# Shaping a minibinder for a bacterial DUF4160 protein

The target is a bacterial DUF4160 domain-containing protein, and the sequence here may cover just one domain of it.

Target sequence: MTTKQLFRNKYRLEVREDDSPPMHAHLVGGSFDVLINLQTLACEGTFPRGLRDEVMAWVTANRNELIKEWKKWHQ

The binder, an 85-residue minibinder, starts as: MSESEKEELIELAKRVYEYPEFRRAFEEFVEYAKSGSDEAGEAYLLLLPIIASILAKDPELRRLYDESGFEKSDIIEMAYKLYGQ

In silico complex, binder last:
């Protein structure tokens, strides 16, 4: 897995090389694991309180690079 | 999330969706997202200030939003479930 960003020194935005389609990233830390679809930006799982807008703003601003990273691992 | 929290979020999303500026921008975002367009991220990002603007001019909706504990992206996600297919 490749950590693409760290939020609040605790929560990692990751792209995992062994995940199955559809293209997604994970926001993980503590008991949280949120799947973020990189094509649709739909999410599965519960975000840490108060972090969702910050994470989604970052993910959407960097969406094309995250897709590129996902495709690098899932050719 | 509880059923009462889900009902609150549905109400917030419906109220925001009634604003034409949100509806137009949201439909453009959904089209880009479904087509795999590189513009989908930028289109999503524009929804955040549009929601902020709606909340700034609608005090009753702003109160409901502030009391809910939800974030603007929660509203976008619910709008996606209700209107985005």
């Amino acid at each position: 897995m490749t950590t693409k960003q760290l939020f609040r020194n605790k929560y990692r935005l990751e792209v995992r090389e062994d995940d199955s389609p559809p293209m997604h990233a994970h926001l993980v830390g503590g008991s949280f694991d949120v799947l973020i679809n990189l094509q649709t930006l739909a999410c599965e799982g519960t975000f840490p309180r108060g972090l969702r807008d910050e994470v989604m703003a970052w993910v959407t601003a960097n969406r094309n690079e995250l897709i590129k990273e996902w495709k690098k691992w899932h050719q | 999330m509880s059923e009462s929290e889900k009902e609150e979020l549905i109400e917030l999303a419906k109220r925001v969706y009634e604003y034409p500026e949100f509806r137009r921008a949201f439909e453009e975002f959904v089209e880009y997202a479904k087509s795999g367009s590189d513009e989908a991220g930028e289109a999503y990002l524009l929804l955040l200030p549009i929601i902020a603007s709606i909340l700034a001019k609608d005090p009753e909706l702003r109160r409901l939003y502030d009391e809910s504990g939800f974030e603007k992206s929660d509203i976008i996600e619910m709008a996606y479930k209700l209107y985005g297919q």

The site on the target combines a helical stretch (L51, R52, D53, M56, A57, T60, A61, R63 and N64) with strand residues L41, A42 and C43 and loop residues Q39, T40 and G50. All structures and binding outcomes here are computed predictions, with no experiment behind them.

Each variant makes one mutation in the template, meaning the best binder so far.

## The central helix and the 71–73 segment

Binder Y44, in helix 3, rests against target L41, M56 and T60. What does Y44→Q do to binding? Predicted binding suffers badly, and the model finds no convincing placement for the binder. Glutamine probably cannot cover this largely nonpolar patch as an aromatic ring does.

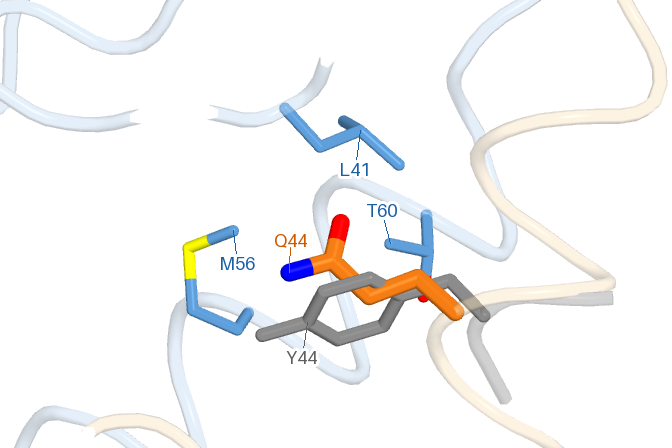
Y44→Q is laid onto the template's pose beside target L41, M56 and T60, with the old side chain gray, the new one orange and target residues blue. In every panel, a dashed line is a polar contact in that particular model; the text goes by what most predictions agree on, which may be fewer bonds.

Binder loop residue E71 hydrogen-bonds to the backbone of target G50, L51, R52 and D53, despite the nearby negative charge of D53. Should we worry about E71→I? Yes, binding is predicted to worsen sharply, and no reliable complex emerges. Isoleucine's side chain cannot accept hydrogen bonds, so it likely removes an anchor at the start of the target helix.

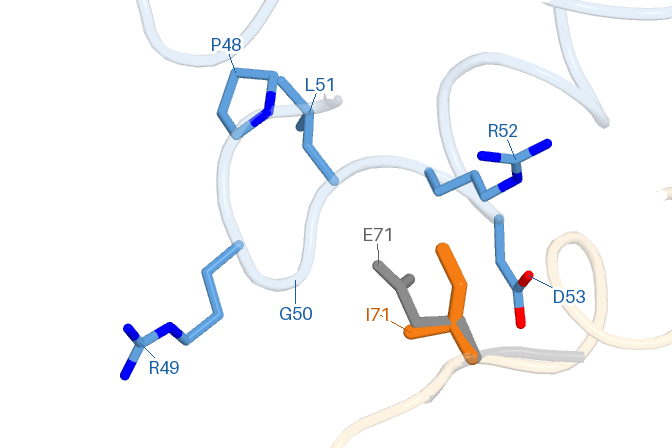
E71→I is laid onto the template's pose beside target residues P48 through D53.

Binder S73, in helix 5, hydrogen-bonds to target D53 and nestles against R52 and M56. Which binds more strongly, S73→W or the template? The template does, by a wide predicted margin. The variant has no dependable pose, plausibly because tryptophan is too bulky for this spot and lacks serine's hydroxyl.

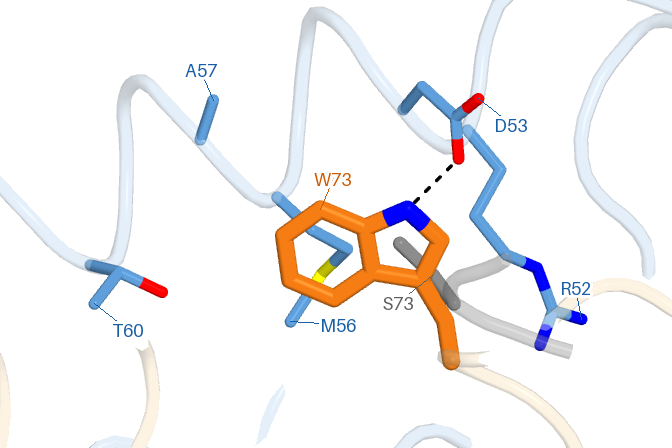
S73→W is shown with target R52, D53, M56, A57 and T60.

Binder G41, in helix 3, only grazes target L41, T60 and R63. How does G41→L affect binding? Computed binding drops steeply, and the binder's placement becomes uncertain. Having no side chain may be what lets glycine bring this helix close to the target.

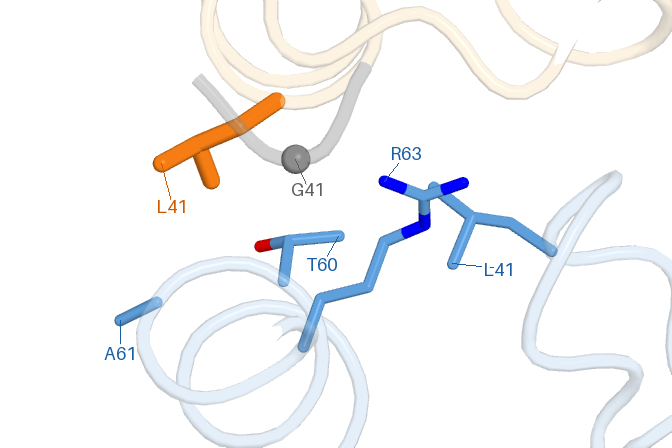
G41→L is shown with target L41, T60, A61 and R63.

## Along helices 2 and 3

Binder Y32, in helix 2, makes no lasting contact with the target. Could Y32→A wreck binding? No, it is predicted to enhance it, and this variant becomes the template. Alanine makes no lasting contact either, so the contacts leave the gain unexplained.

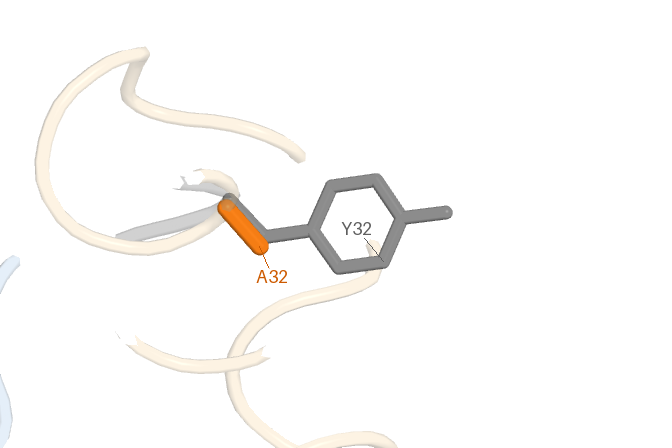
Y32→A is shown with no target residue near enough to draw.

Binder K57, in helix 3, also lacks a steady partner on the target. Which ranks higher, K57→R or the template? Neither, as they look equivalent in the prediction, and the template stays. Arginine keeps the positive charge and likewise finds no partner, which probably explains the tie.

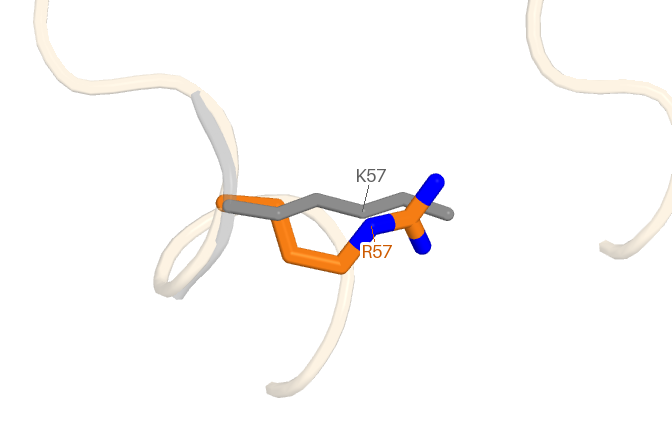
K57→R is shown with no target residue in drawing range.

Binder L48, in helix 3, brushes target D53 and A57. What is the effect of L48→M? Predicted binding improves, and M48 joins A32 in the template. Methionine settles against target D53, which also gains packing from binder E71 but loses its salt bridge to binder K72. The longer, unbranched side chain may reach the surface more easily than leucine.

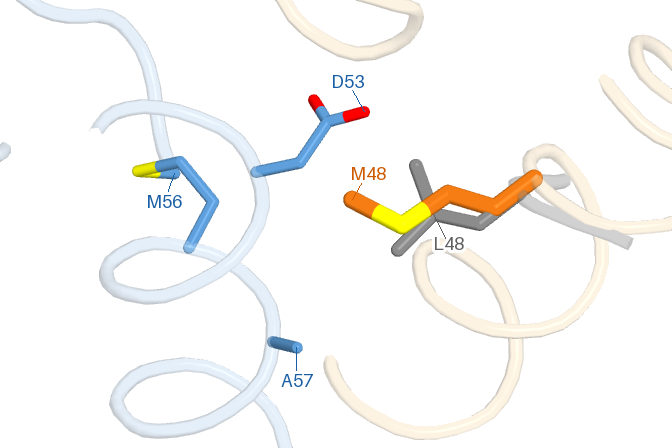
L48→M is shown with target D53, M56 and A57.

Binder A40, in helix 3, lies just within reach of target L41 and R63. Is A40→L cause for concern? Yes, binding is expected to be much weaker. Leucine does press against target T40, L41 and R63, but binder F29, A33 and D38 lose their respective contacts with target L41, Q39 and N64. The added bulk seems to wedge its neighbours away.

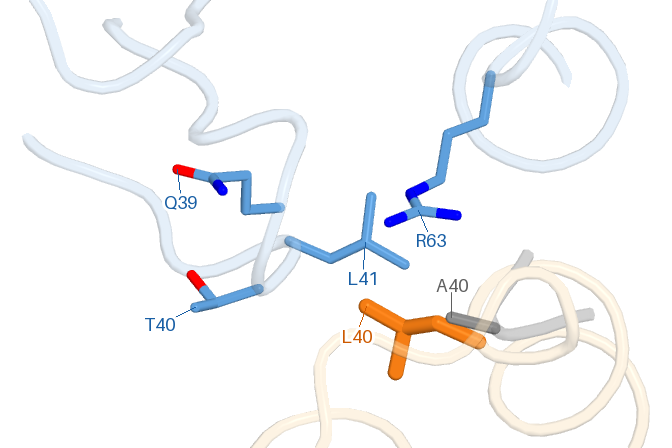
A40→L is shown with target Q39, T40, L41 and R63.

## Helix 5 and the loop before it

Binder D74 lies against target R52 and forms a salt bridge with it. Which holds the target better, D74→E or the template? They are predicted to be about level, so D74 stays. Glutamate still touches R52, but the salt bridge goes, as does binder E71's hydrogen bond to target L51. This particular bridge may therefore be dispensable.

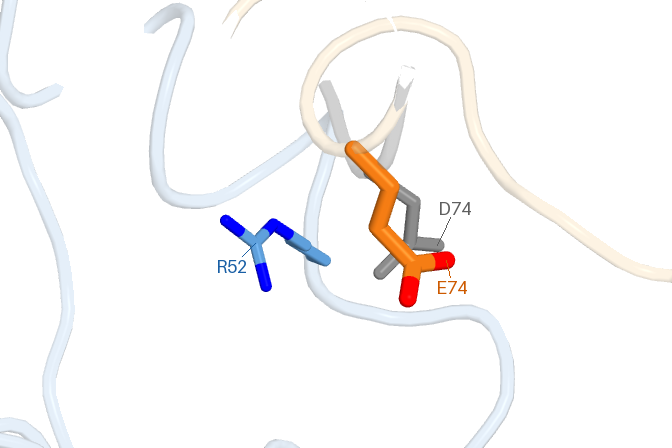
D74→E is shown with target R52.

Binder E71 still hydrogen-bonds along the target backbone from G50 to D53. How does binding respond to E71→A? It suffers in the prediction. Alanine retains only a packing contact with target R52. Since both isoleucine and alanine fall short, the carboxylate's hydrogen bonds are probably what matters here.

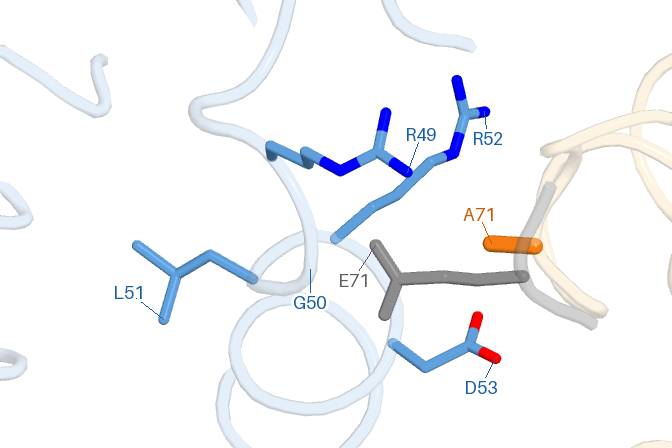
E71→A is shown with target residues R49 through D53.

Binder S73 now hydrogen-bonds to target R52 as well as D53, and touches M56. Should S73→V make us nervous? Yes, modelled binding worsens greatly. Valine fits against these same residues and keeps the backbone hydrogen bond to D53, but the hydroxyl's bonds vanish. Contacts gained by binder K72, E77 and Y80 do not compensate. Together with tryptophan, this suggests a need for a small, polar side chain.

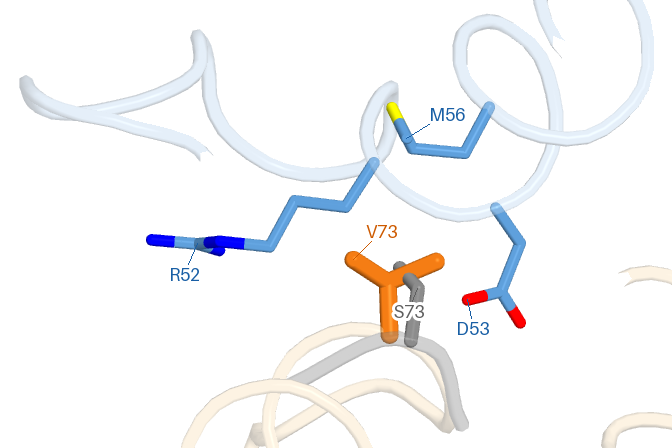
S73→V is shown with target R52, D53 and M56.

Binder E77 touches target A42, hydrogen-bonds to the backbone of C43 and forms a salt bridge with R52. How does E77→V rank against the template? The template is predicted to bind far more strongly, and the variant cannot be placed with confidence. Short, nonpolar valine presumably cannot link the target's strand and helix as glutamate does.

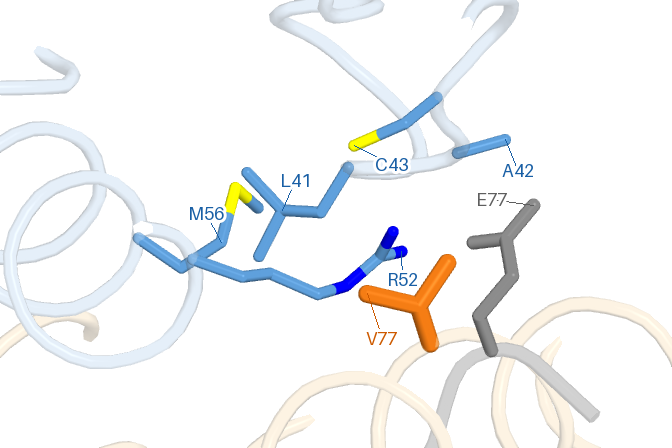
E77→V is shown with target L41, A42, C43, R52 and M56.

Binder Y80 only skims target T40 in the current template. What comes of Y80→W? Predicted binding is essentially unaltered, and tyrosine stays. Tryptophan leans more fully on T40, but that extra contact apparently adds little.

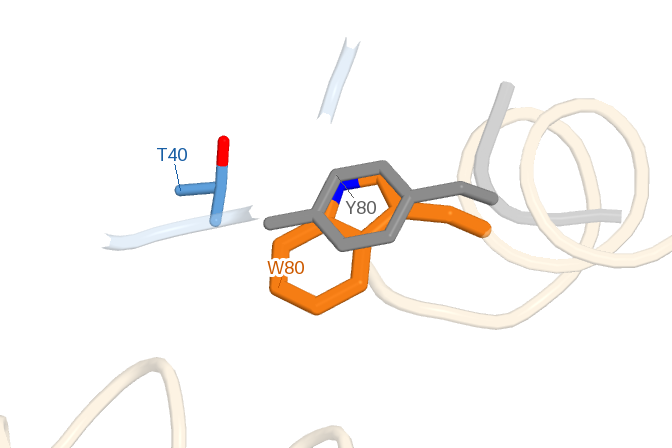
Y80→W is shown with target T40.

## Facing the target's Q39 loop and helical stretch

Binder A33, in helix 2, hydrogen-bonds through its backbone to target Q39. Is there reason to fear A33→G? Yes, binding is predicted to weaken. The bond to Q39 survives, while binder A40 and E77 gain packing and binder S73 loses its hydrogen bond to target R52. Glycine may loosen the helix, though these mixed changes do not settle the cause.

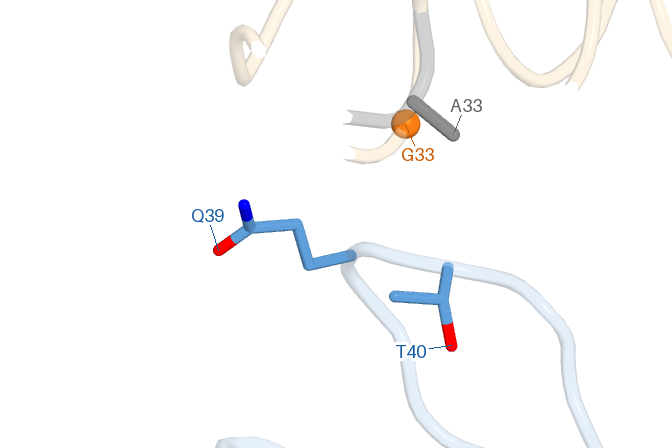
A33→G is shown with target Q39 and T40.

Binder K72 holds target D53 through a backbone hydrogen bond. Does K72→R or the template come out ahead? Neither has a clear computed edge, so lysine remains. Arginine keeps that bond and adds a salt bridge to D53. Binder E77 gains packing with target C43, while binder E71 loses packing with target D53. As with L48→M, a bridge from position 72 seems to count for little.

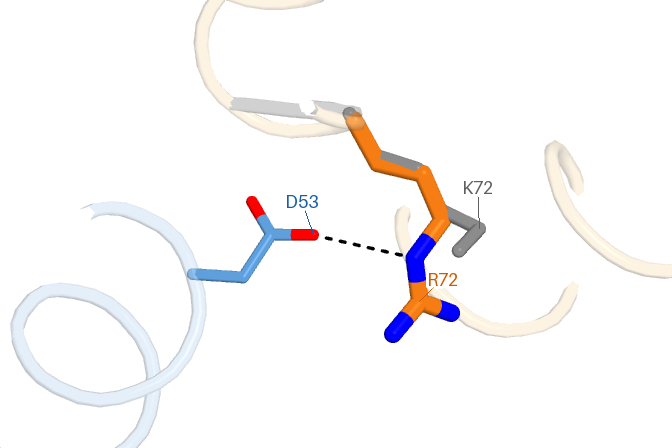
K72→R is shown with target D53.

Binder L45, in helix 3, sits against target A57, T60 and A61. What does L45→Q mean for binding? The predicted effect is favourable, and Q45 enters the template. Glutamine stays against T60 and A61 while hydrogen-bonding to T60 and the backbone of A57, and binder A33 now touches target T40. The amide likely helps by finding polar partners while preserving much of leucine's packing.

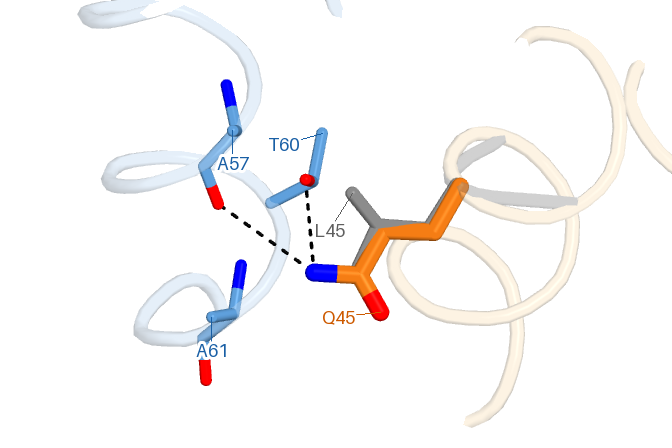
L45→Q is shown with target A57, T60 and A61.

## The rim and the supporting helices

Binder loop residue S37 hydrogen-bonds through its backbone to target R63. Might S37→Q spoil binding? No, it seems to leave predicted binding alone, and serine stays. Glutamine makes the same backbone bond, which presumably depends little on the side chain.

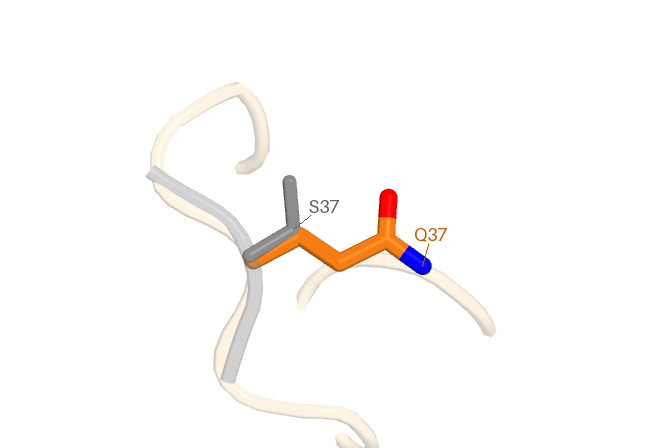
S37→Q is shown with no target residue close enough to draw.

Binder L46, in helix 3, has no persistent contact with the target. Which is the stronger binder, L46→A or the template? The predictions are about equal, so the template stands. Alanine also stays clear of the target, suggesting that this position contributes little to the interface.

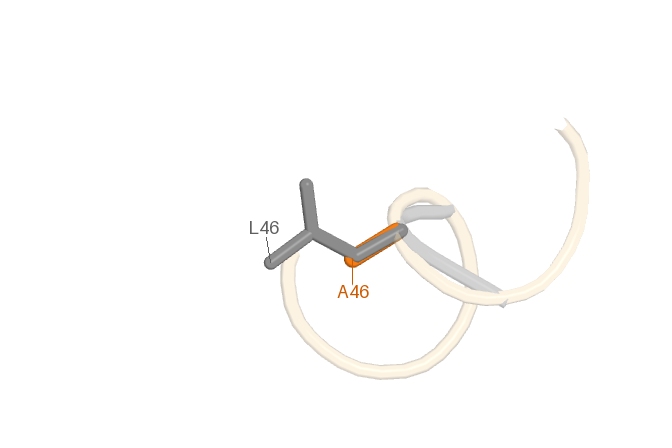
L46→A is shown with no target residue within drawing distance.

Binder L64, in helix 4, has no regular target partner either. What follows from L64→A? Computed binding hardly changes, and leucine is kept. Alanine picks up no steady contact, so the swap probably leaves the interface undisturbed.

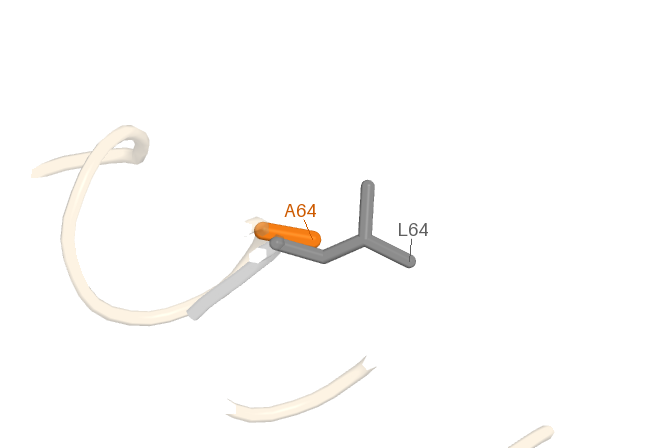
L64→A is shown without target residues, as none lies near enough.

## The whole interface

The best design overall carries Y32→A, L48→M and L45→Q. It is predicted to bind far better than the starting design, and its interface is modelled with confidence.

Final sequence: MSESEKEELIELAKRVYEYPEFRRAFEEFVEAAKSGSDEAGEAYQLLMPIIASILAKDPELRRLYDESGFEKSDIIEMAYKLYGQ

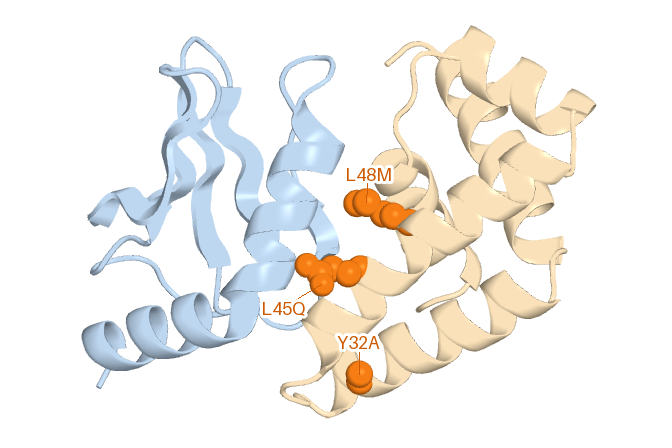
The final complex is shown with the target pale blue, the binder pale orange and the side chains that differ from the start as orange spheres.

The predictions favour a polar grip around the start of the target's helical stretch. Glutamate at binder position 71 accepts hydrogen bonds from the target backbone, a small serine at 73 bonds to target D53, and glutamate at 77 links target R52 to C43. Every nonpolar replacement tried at these positions lowers predicted binding. Salt bridges from binder positions 72 and 74 appear less important.

Along binder helix 3, they favour aromatic Y44 over target L41, M56 and T60, a hydrogen-bonding glutamine at 45 beside target A57 and T60, and a flexible methionine at 48 against target D53. In helix 2 they prefer alanine to tyrosine at 32 and to glycine at 33, for reasons the contacts leave open.

They argue against bulk at binder positions 40, 41 and 73, where small residues seem to let the two surfaces meet. A larger side chain there can add contacts of its own and still leave the predicted interface much worse.